Researcher: A loop histidine stands out at this site, with a ring that can both hydrogen-bond and lie against other side chains. It belongs to our target, an NAD(P)-binding domain-containing protein from Pseudomonadota, and the binder is a nanobody, numbered sequentially along its chain.

Target: MQDCGVNRLLVTSTALLFPTDKLLDRILRFVARHNVRNANLMEETIRSSGLEWTIARVGFLNDKASIDYRQAEGSLPEGGGAISRAALANFLLSEAKQSVHVHNVVGISNK

Starting nanobody: DVQLQASGGGSVQAGGSLRLSCVASQNIEDMIDVGWYRQVPGSQRERVALIVGDRIRYAGSVEGRFTISRDNAKNSIYLQMNNLKPEDSAVYYCRAVDDNAYWGQGTQVTVSS

Modelled complex:
Amino acid sequence: MQDCGVNRLLVTSTALLFPTDKLLDRILRFVARHNVRNANLMEETIRSSGLEWTIARVGFLNDKASIDYRQAEGSLPEGGGAISRAALANFLLSEAKQSVHVHNVVGISNK
Amino acid sequence: DVQLQASGGGSVQAGGSLRLSCVASQNIEDMIDVGWYRQVPGSQRERVALIVGDRIRYAGSVEGRFTISRDNAKNSIYLQMNNLKPEDSAVYYCRAVDDNAYWGQGTQVTVSS
Repeated sequence: MQDCGVNRLLVTSTALLFPTDKLLDRILRFVARHNVRNANLMEETIRSSGLEWTIARVGFLNDKASIDYRQAEGSLPEGGGAISRAALANFLLSEAKQSVHVHNVVGISNK
Repeated sequence: DVQLQASGGGSVQAGGSLRLSCVASQNIEDMIDVGWYRQVPGSQRERVALIVGDRIRYAGSVEGRFTISRDNAKNSIYLQMNNLKPEDSAVYYCRAVDDNAYWGQGTQVTVSS
């Protein structure tokens, strides 16, 4: 990160922070409650940082080769749940170049 | 919920100018970011010009030719496009951000050689 007017910050976080009515998601939140709390604190720090942040919330990571992804602002994409590390990297690279989601939270999943 | 209406697109020959406008349905004074993006069919939407907080950023391909501005009193975001080139042809979308991101429906810009 450069001090010459570039204040871009891209961060991965957990999709467990999205609101949900689903029982399984509520169980996962309780089981992972310490990770959820830590992610929430991280996001609060980032939101108050004054940087040009984007938060990518993802579900389970996998090692599938696909670089293709779906995205939605404010939620996981419909029916989404998992994302390959390759697709997440592709999203982060695209966002570093294009800054489409500055000061926003994006849910990302494989196609 | 904020609705954005983009306008001012059209056809122009290379070297010409256009001014895009984006009118918001309610206060843009509270928006932390405003900007213009563009997209050609089959490609990802790309950054053109952003006002992010008190900073202005341009894509390298348009710097020196395009100027973004905002007028909070008119709830409007503008893009002055000078010295237009055929590669500037695209649908242009405005964006505004408070706690949520809002997008205009787009306005077509076509630059013929």

How do they meet?

Modeller: All structures and outcomes here are computed, not measured. That histidine, target His103, meets CDR1. The nanobody's CDR2 faces target Glu52, while CDR3 and the framework engage the target loop from Ser99 to Val102. This starting design is the reference until another outperforms it.

Researcher: What happens with the binder substitutions isoleucine 32 to leucine, aspartate 33 to serine and arginine 57 to asparagine?

Modeller: In CDR1, Ile32 and Asp33 lie against target His103, and Asp33 hydrogen-bonds to it. Arg57, in CDR2, forms a salt bridge with target Glu52. The design scores below the reference and has no reliable placement. Neutral asparagine cannot keep that charge pair, which may contribute.

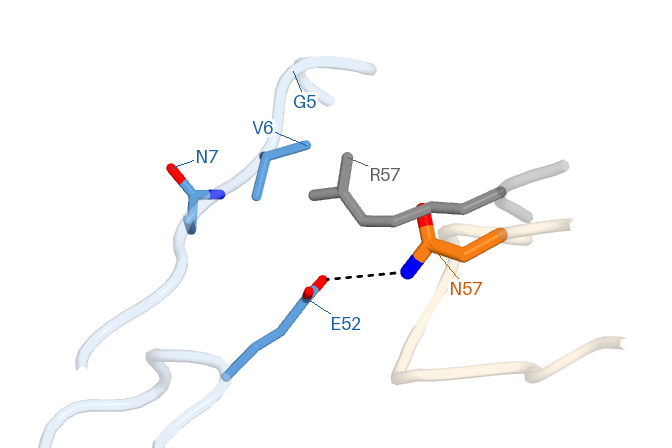
Binder arginine 57 to asparagine, with the old side chain gray, the new one orange, and target Gly5, Val6, Asn7 and Glu52 blue. These views use one predicted model apiece and draw its polar contacts as dashes; the text follows the consensus of the predictions, so the two can differ.

Researcher: And valine 52 to methionine, arginine 57 to tyrosine and arginine 95 to lysine?

Modeller: Val52 and Arg57 both touch target Glu52. Arg95, in CDR3, hydrogen-bonds to the backbone of target Val100 and Val102 and rests against His101. The calculation disfavors this design, leaving its position uncertain. Losing Arg57's charge could again matter, but the three effects cannot be separated.

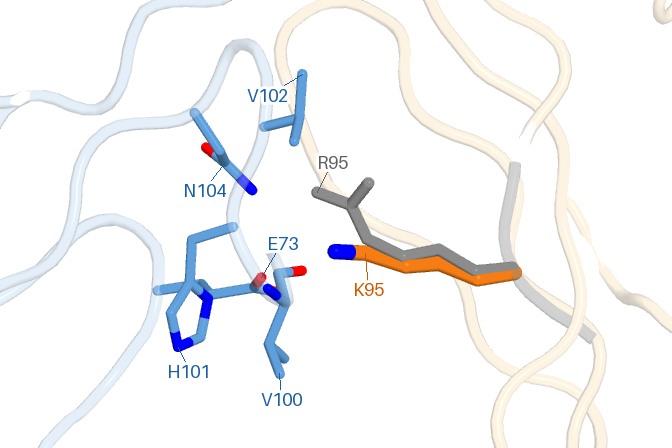
Binder arginine 95 to lysine, overlaid on the reference pose, near target Glu73, Val100, His101 and Val102.

Researcher: What about valine 52 to alanine, aspartate 99 to glutamate and alanine 101 to leucine?

Modeller: Val52 sits against target Glu52. In CDR3, Asp99 and Ala101 graze target Asn104, and Ala101 also brushes Glu73. The modelled interaction gets much weaker. No dependable arrangement emerges, though leucine may be too bulky beside those polar groups.

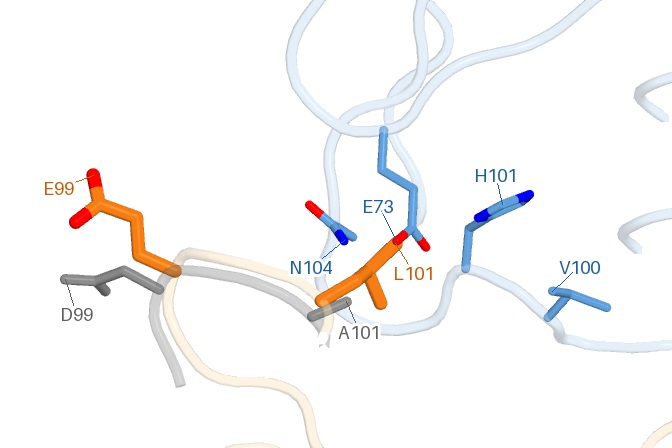
Binder alanine 101 to leucine and aspartate 99 to glutamate, overlaid on the reference pose, near target Glu73 and Asn104.

Researcher: Suppose we change arginine 95 to alanine and alanine 101 to aspartate.

Modeller: Arg95 holds the target loop's backbone, and Ala101 sits near target Glu73. This design underperforms badly in silico and finds no convincing fit. Alanine has no side-chain hydrogen-bond donor, and the added aspartate may repel Glu73.

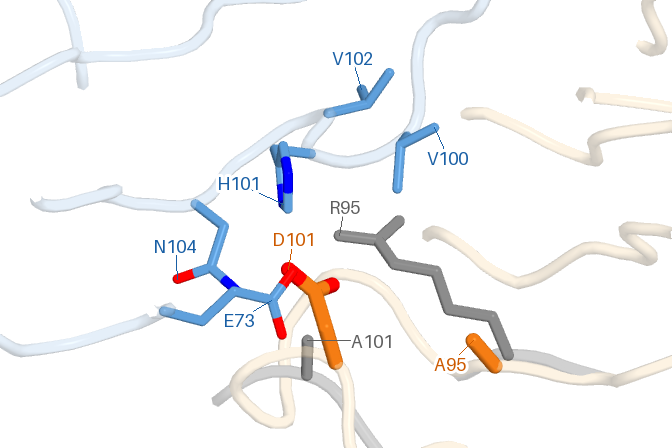
Binder arginine 95 to alanine and alanine 101 to aspartate, overlaid on the reference pose, near target Glu73, Val100 and Val102.

Researcher: How about arginine 57 to histidine, arginine 95 to threonine and alanine 101 to arginine?

Modeller: The arginines engage target Glu52 and the loop backbone respectively, while Ala101 skims target Glu73 and Asn104. The result is expected to be a much weaker binder, with no trustworthy orientation. The shorter side chains at 57 and 95 may not reach their partners, and a positive charge at 101 does not appear to compensate.

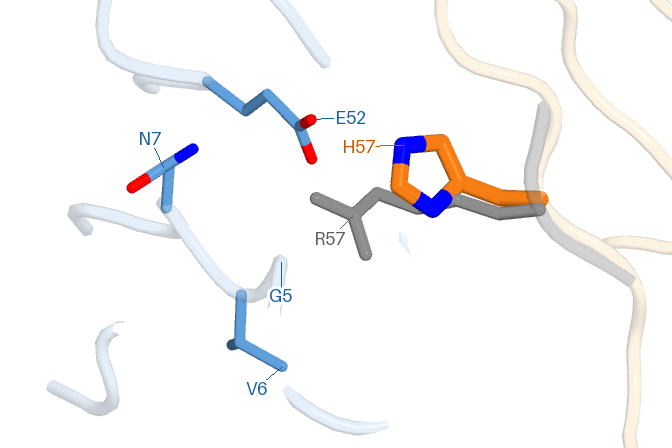
Binder arginine 57 to histidine, overlaid on the reference pose, near target Asn7 and Glu52.

Researcher: And leucine 50 to arginine, arginine 55 to histidine and alanine 101 to isoleucine?

Modeller: In CDR2, Leu50 has no consistent partner, and Arg55 only brushes target Asn7 and Glu52. Ala101 lightly meets target Glu73 and Asn104. The design scores far below the reference and cannot be placed reliably. Those faint contacts explain little, though bulk at 101 is again a suspect.

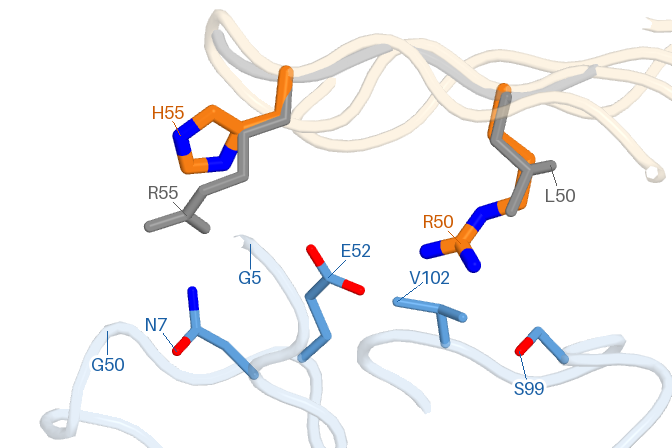
Binder leucine 50 to arginine and arginine 55 to histidine, overlaid on the reference pose, near target Asn7, Glu52 and Val102.

Researcher: What follows from glutamate 29 to aspartate, valine 52 to aspartate and aspartate 99 to arginine?

Modeller: Glu29, in CDR1, makes no lasting contact, Val52 leans on target Glu52, and Asp99 grazes target Asn104. The calculation strongly disfavors the combination and leaves the complex uncertain. An aspartate facing Glu52 would bring like charges together, a plausible cause.

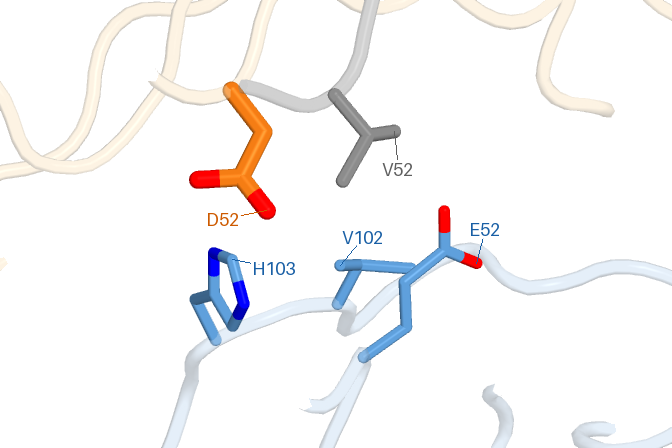
Binder valine 52 to aspartate, near target Glu52, Val102 and His103.

Researcher: What about isoleucine 32 to arginine with arginine 95 to lysine?

Modeller: Ile32 rests against target His103, and Arg95 bonds to the backbone of target Val100 and Val102. This design outperforms the reference in silico and replaces it. Arg32 still lies against His103. Lys95 keeps the Val100 bond and trades the His101 and Val102 contacts for a salt bridge with target Glu73 and a hydrogen bond to Asn104. Binder Tyr37 stops nestling against target Ser99. Lysine's compact charged tip seems suited to this cluster of oxygens, but it also appeared in a disfavored design, so it cannot take sole credit.

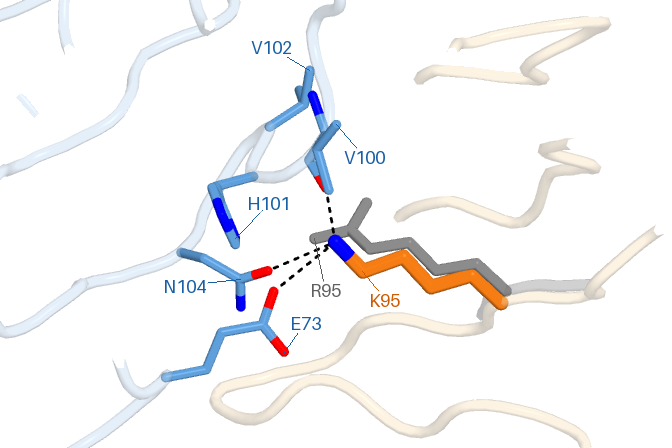
Binder arginine 95 to lysine, near target Glu73, Val100, His101, Val102 and Asn104.

Researcher: From there, what of arginine 32 to glutamine, aspartate 33 to isoleucine and arginine 57 to lysine?

Modeller: Arg32 and Asp33 meet target His103, while Arg57 pairs with target Glu52 and now touches Asp3. The modelled interaction becomes far weaker, with no settled geometry. Lysine preserves the charge, but isoleucine cannot keep Asp33's hydrogen bond, which may be part of the cost.

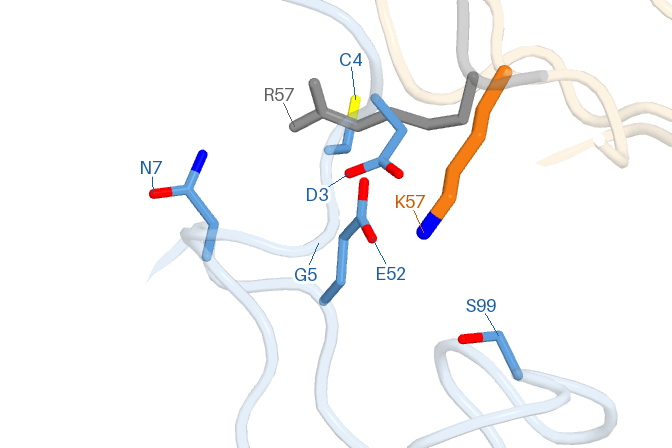
Binder arginine 57 to lysine, near target Asp3, Asn7 and Glu52.

Researcher: And aspartate 33 to serine, with lysine 95 to arginine?

Modeller: Asp33 hydrogen-bonds to target His103, and Lys95 links target Glu73, Val100 and Asn104. The design falls far below the reference, and its placement is doubtful. Arginine's broader tip may not reproduce lysine's network, although the serine could also contribute.

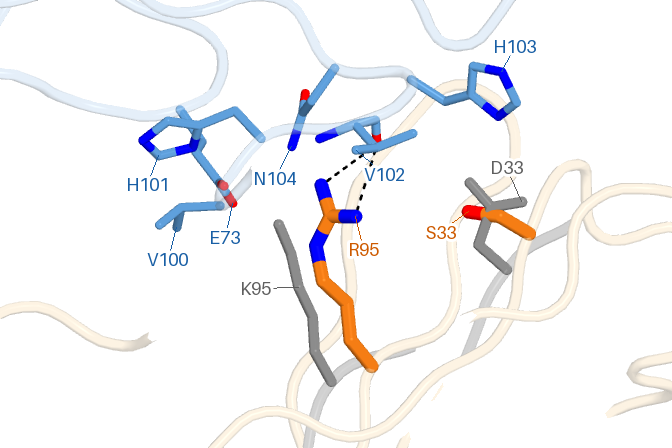
Binder lysine 95 to arginine and aspartate 33 to serine, near target Glu73, Val100, His103 and Asn104.

Researcher: How do arginine 55 to glutamate and lysine 95 to leucine fare?

Modeller: In this reference, Arg55 forms a salt bridge with target Glu52, and Lys95 with target Glu73. A much weaker binder is predicted, without a credible docking arrangement. Both charge pairs become impossible, and the new glutamate may repel Glu52.

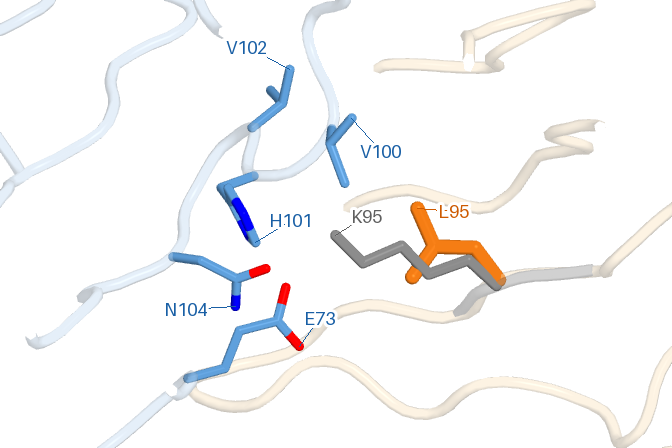
Binder lysine 95 to leucine, overlaid on the reference pose, near target Glu73, Val100 and Asn104.

Researcher: What about arginine 32 to histidine, valine 97 to isoleucine and asparagine 100 to arginine?

Modeller: Arg32 and CDR3's Val97 both sit against target His103, and Asn100 brushes target Asn104. The design underperforms by a wide margin in silico and has no clear fit. Reshaping the surface around His103 may be responsible, but the contacts do not settle it.

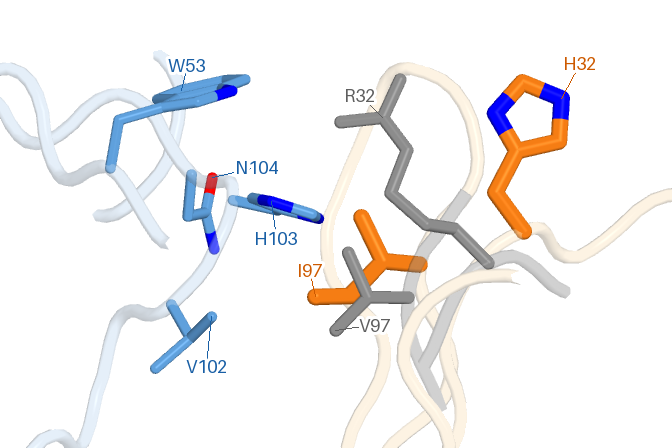
Binder valine 97 to isoleucine and arginine 32 to histidine, near target Trp53, Val102, His103 and Asn104.

Researcher: And arginine 32 to leucine, valine 52 to alanine and lysine 95 to arginine?

Modeller: Arg32 touches target His103, Val52 touches target Glu52, and Lys95 bonds to target Glu73, Val100 and Asn104. This design is heavily disfavored, with no reliable orientation. It removes both residues that distinguish the reference from the start, which probably contributes.

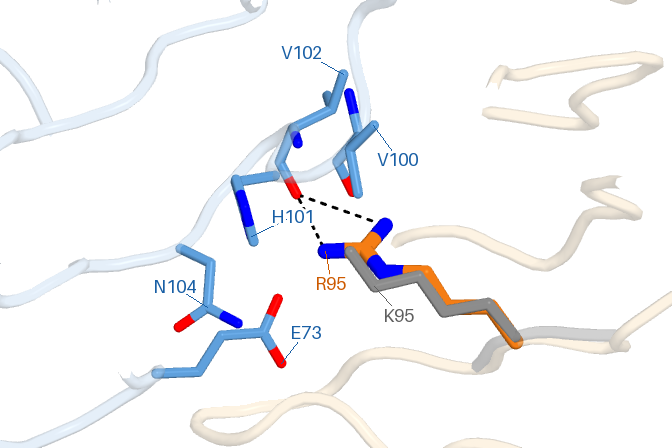
Binder lysine 95 to arginine, near target Glu73, Val100, His101, Val102 and Asn104.

Researcher: Suppose we change aspartate 33 to threonine, leucine 50 to asparagine and alanine 101 to serine.

Modeller: Asp33 bonds to and lies against target His103, Leu50 now rests on target Val102, and Ala101 skims target Glu73 and Asn104. The design scores above the reference and takes its place. Thr33 keeps the hydrogen bond, Asn50 only grazes Val102, and Ser101 hydrogen-bonds to Glu73. Binder Arg47 gains contact with target Ser99, while binder Tyr37 loses its bond to that residue's backbone. Arg55 loses its salt bridge, and Arg57 leaves target Asp3. A small hydroxyl plausibly suits Glu73 where larger side chains did not, though no substitution is isolated.

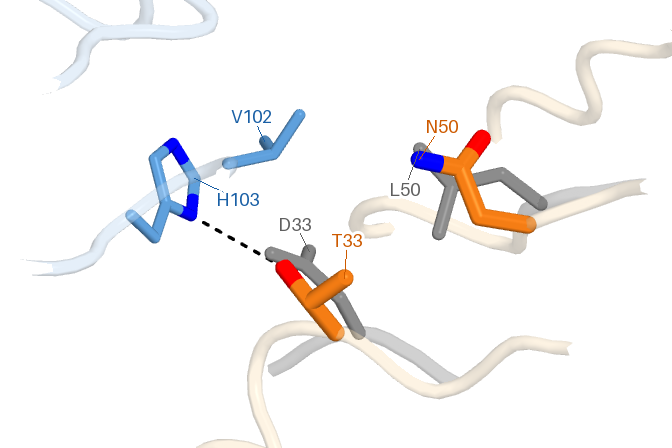
Binder aspartate 33 to threonine and leucine 50 to asparagine, near target Val102 and His103.

Researcher: What about lysine 95 to serine and serine 101 to lysine?

Modeller: Both residues bond to target Glu73, and Lys95 also reaches Val100 and Asn104. The modelled interaction weakens sharply, leaving no dependable placement. The swap preserves overall charge, so the position of the charge probably matters.

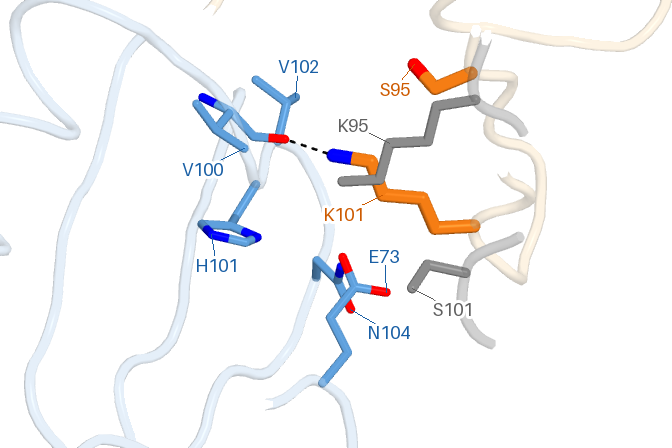
Binder serine 101 to lysine and lysine 95 to serine, near target Glu73, Val100 and Asn104.

Researcher: And valine 52 to alanine, aspartate 98 to glycine and aspartate 99 to arginine?

Modeller: Val52 lies against target Glu52, and neither CDR3 aspartate has a persistent partner here. The calculation favors this design, which becomes the reference. Ala52 only brushes target Glu52, Val102 and His103, while Gly98 and Arg99 make no lasting contact. Binder Arg32, however, gains hydrogen bonds to target His103 and the backbone of target Arg47. The benefit may be indirect, through loop shape or reduced negative charge. Ala52 and Arg99 each appeared in disfavored designs, so context seems important.

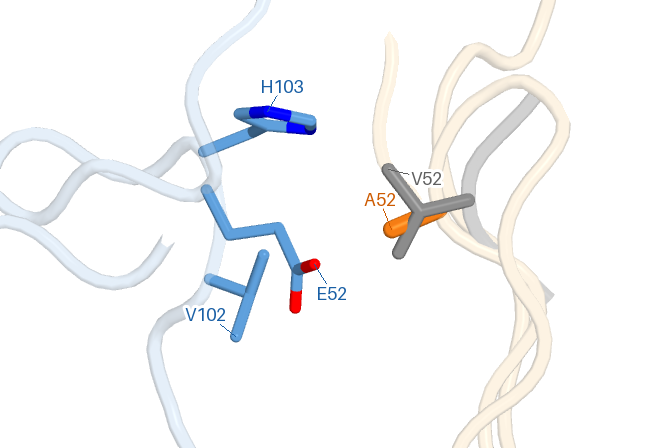
Binder valine 52 to alanine, near target Glu52, Val102 and His103.

Researcher: Which design is best overall?

Modeller: That one. It is expected to be a much stronger binder than the start, with a moderately confident interface.

Final nanobody: DVQLQASGGGSVQAGGSLRLSCVASQNIEDMRTVGWYRQVPGSQRERVANIAGDRIRYAGSVEGRFTISRDNAKNSIYLQMNNLKPEDSAVYYCKAVGRNSYWGQGTQVTVSS

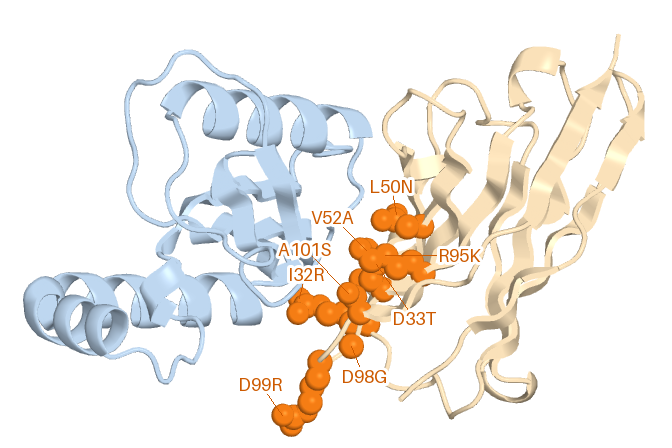
The whole final complex, with the target pale blue, the binder pale orange, and side chains that differ from the start as orange spheres.

Researcher: So what does this target want from a binder?

Modeller: The predictions favor lysine at binder position 95 and a small hydroxyl at 101, both serving target Glu73. Around target His103, they favor long, polar Arg32, hydrogen-bonding Thr33 and compact Val97. Binder Arg57 supplies the positive partner for target Glu52. In the framework, Tyr37 and Trp103 cover target Val100, with Trp103 also bonding to Glu73, while Gln44 bonds to target Tyr69 and Ser94, and Arg47 to the backbone of target Gln98.

Since substitutions always came in groups, the warnings are inferences. The predictions argue against uncharged residues at 95, replacing Arg57, bulk at 101, and acidic side chains facing target Glu52 or Glu73.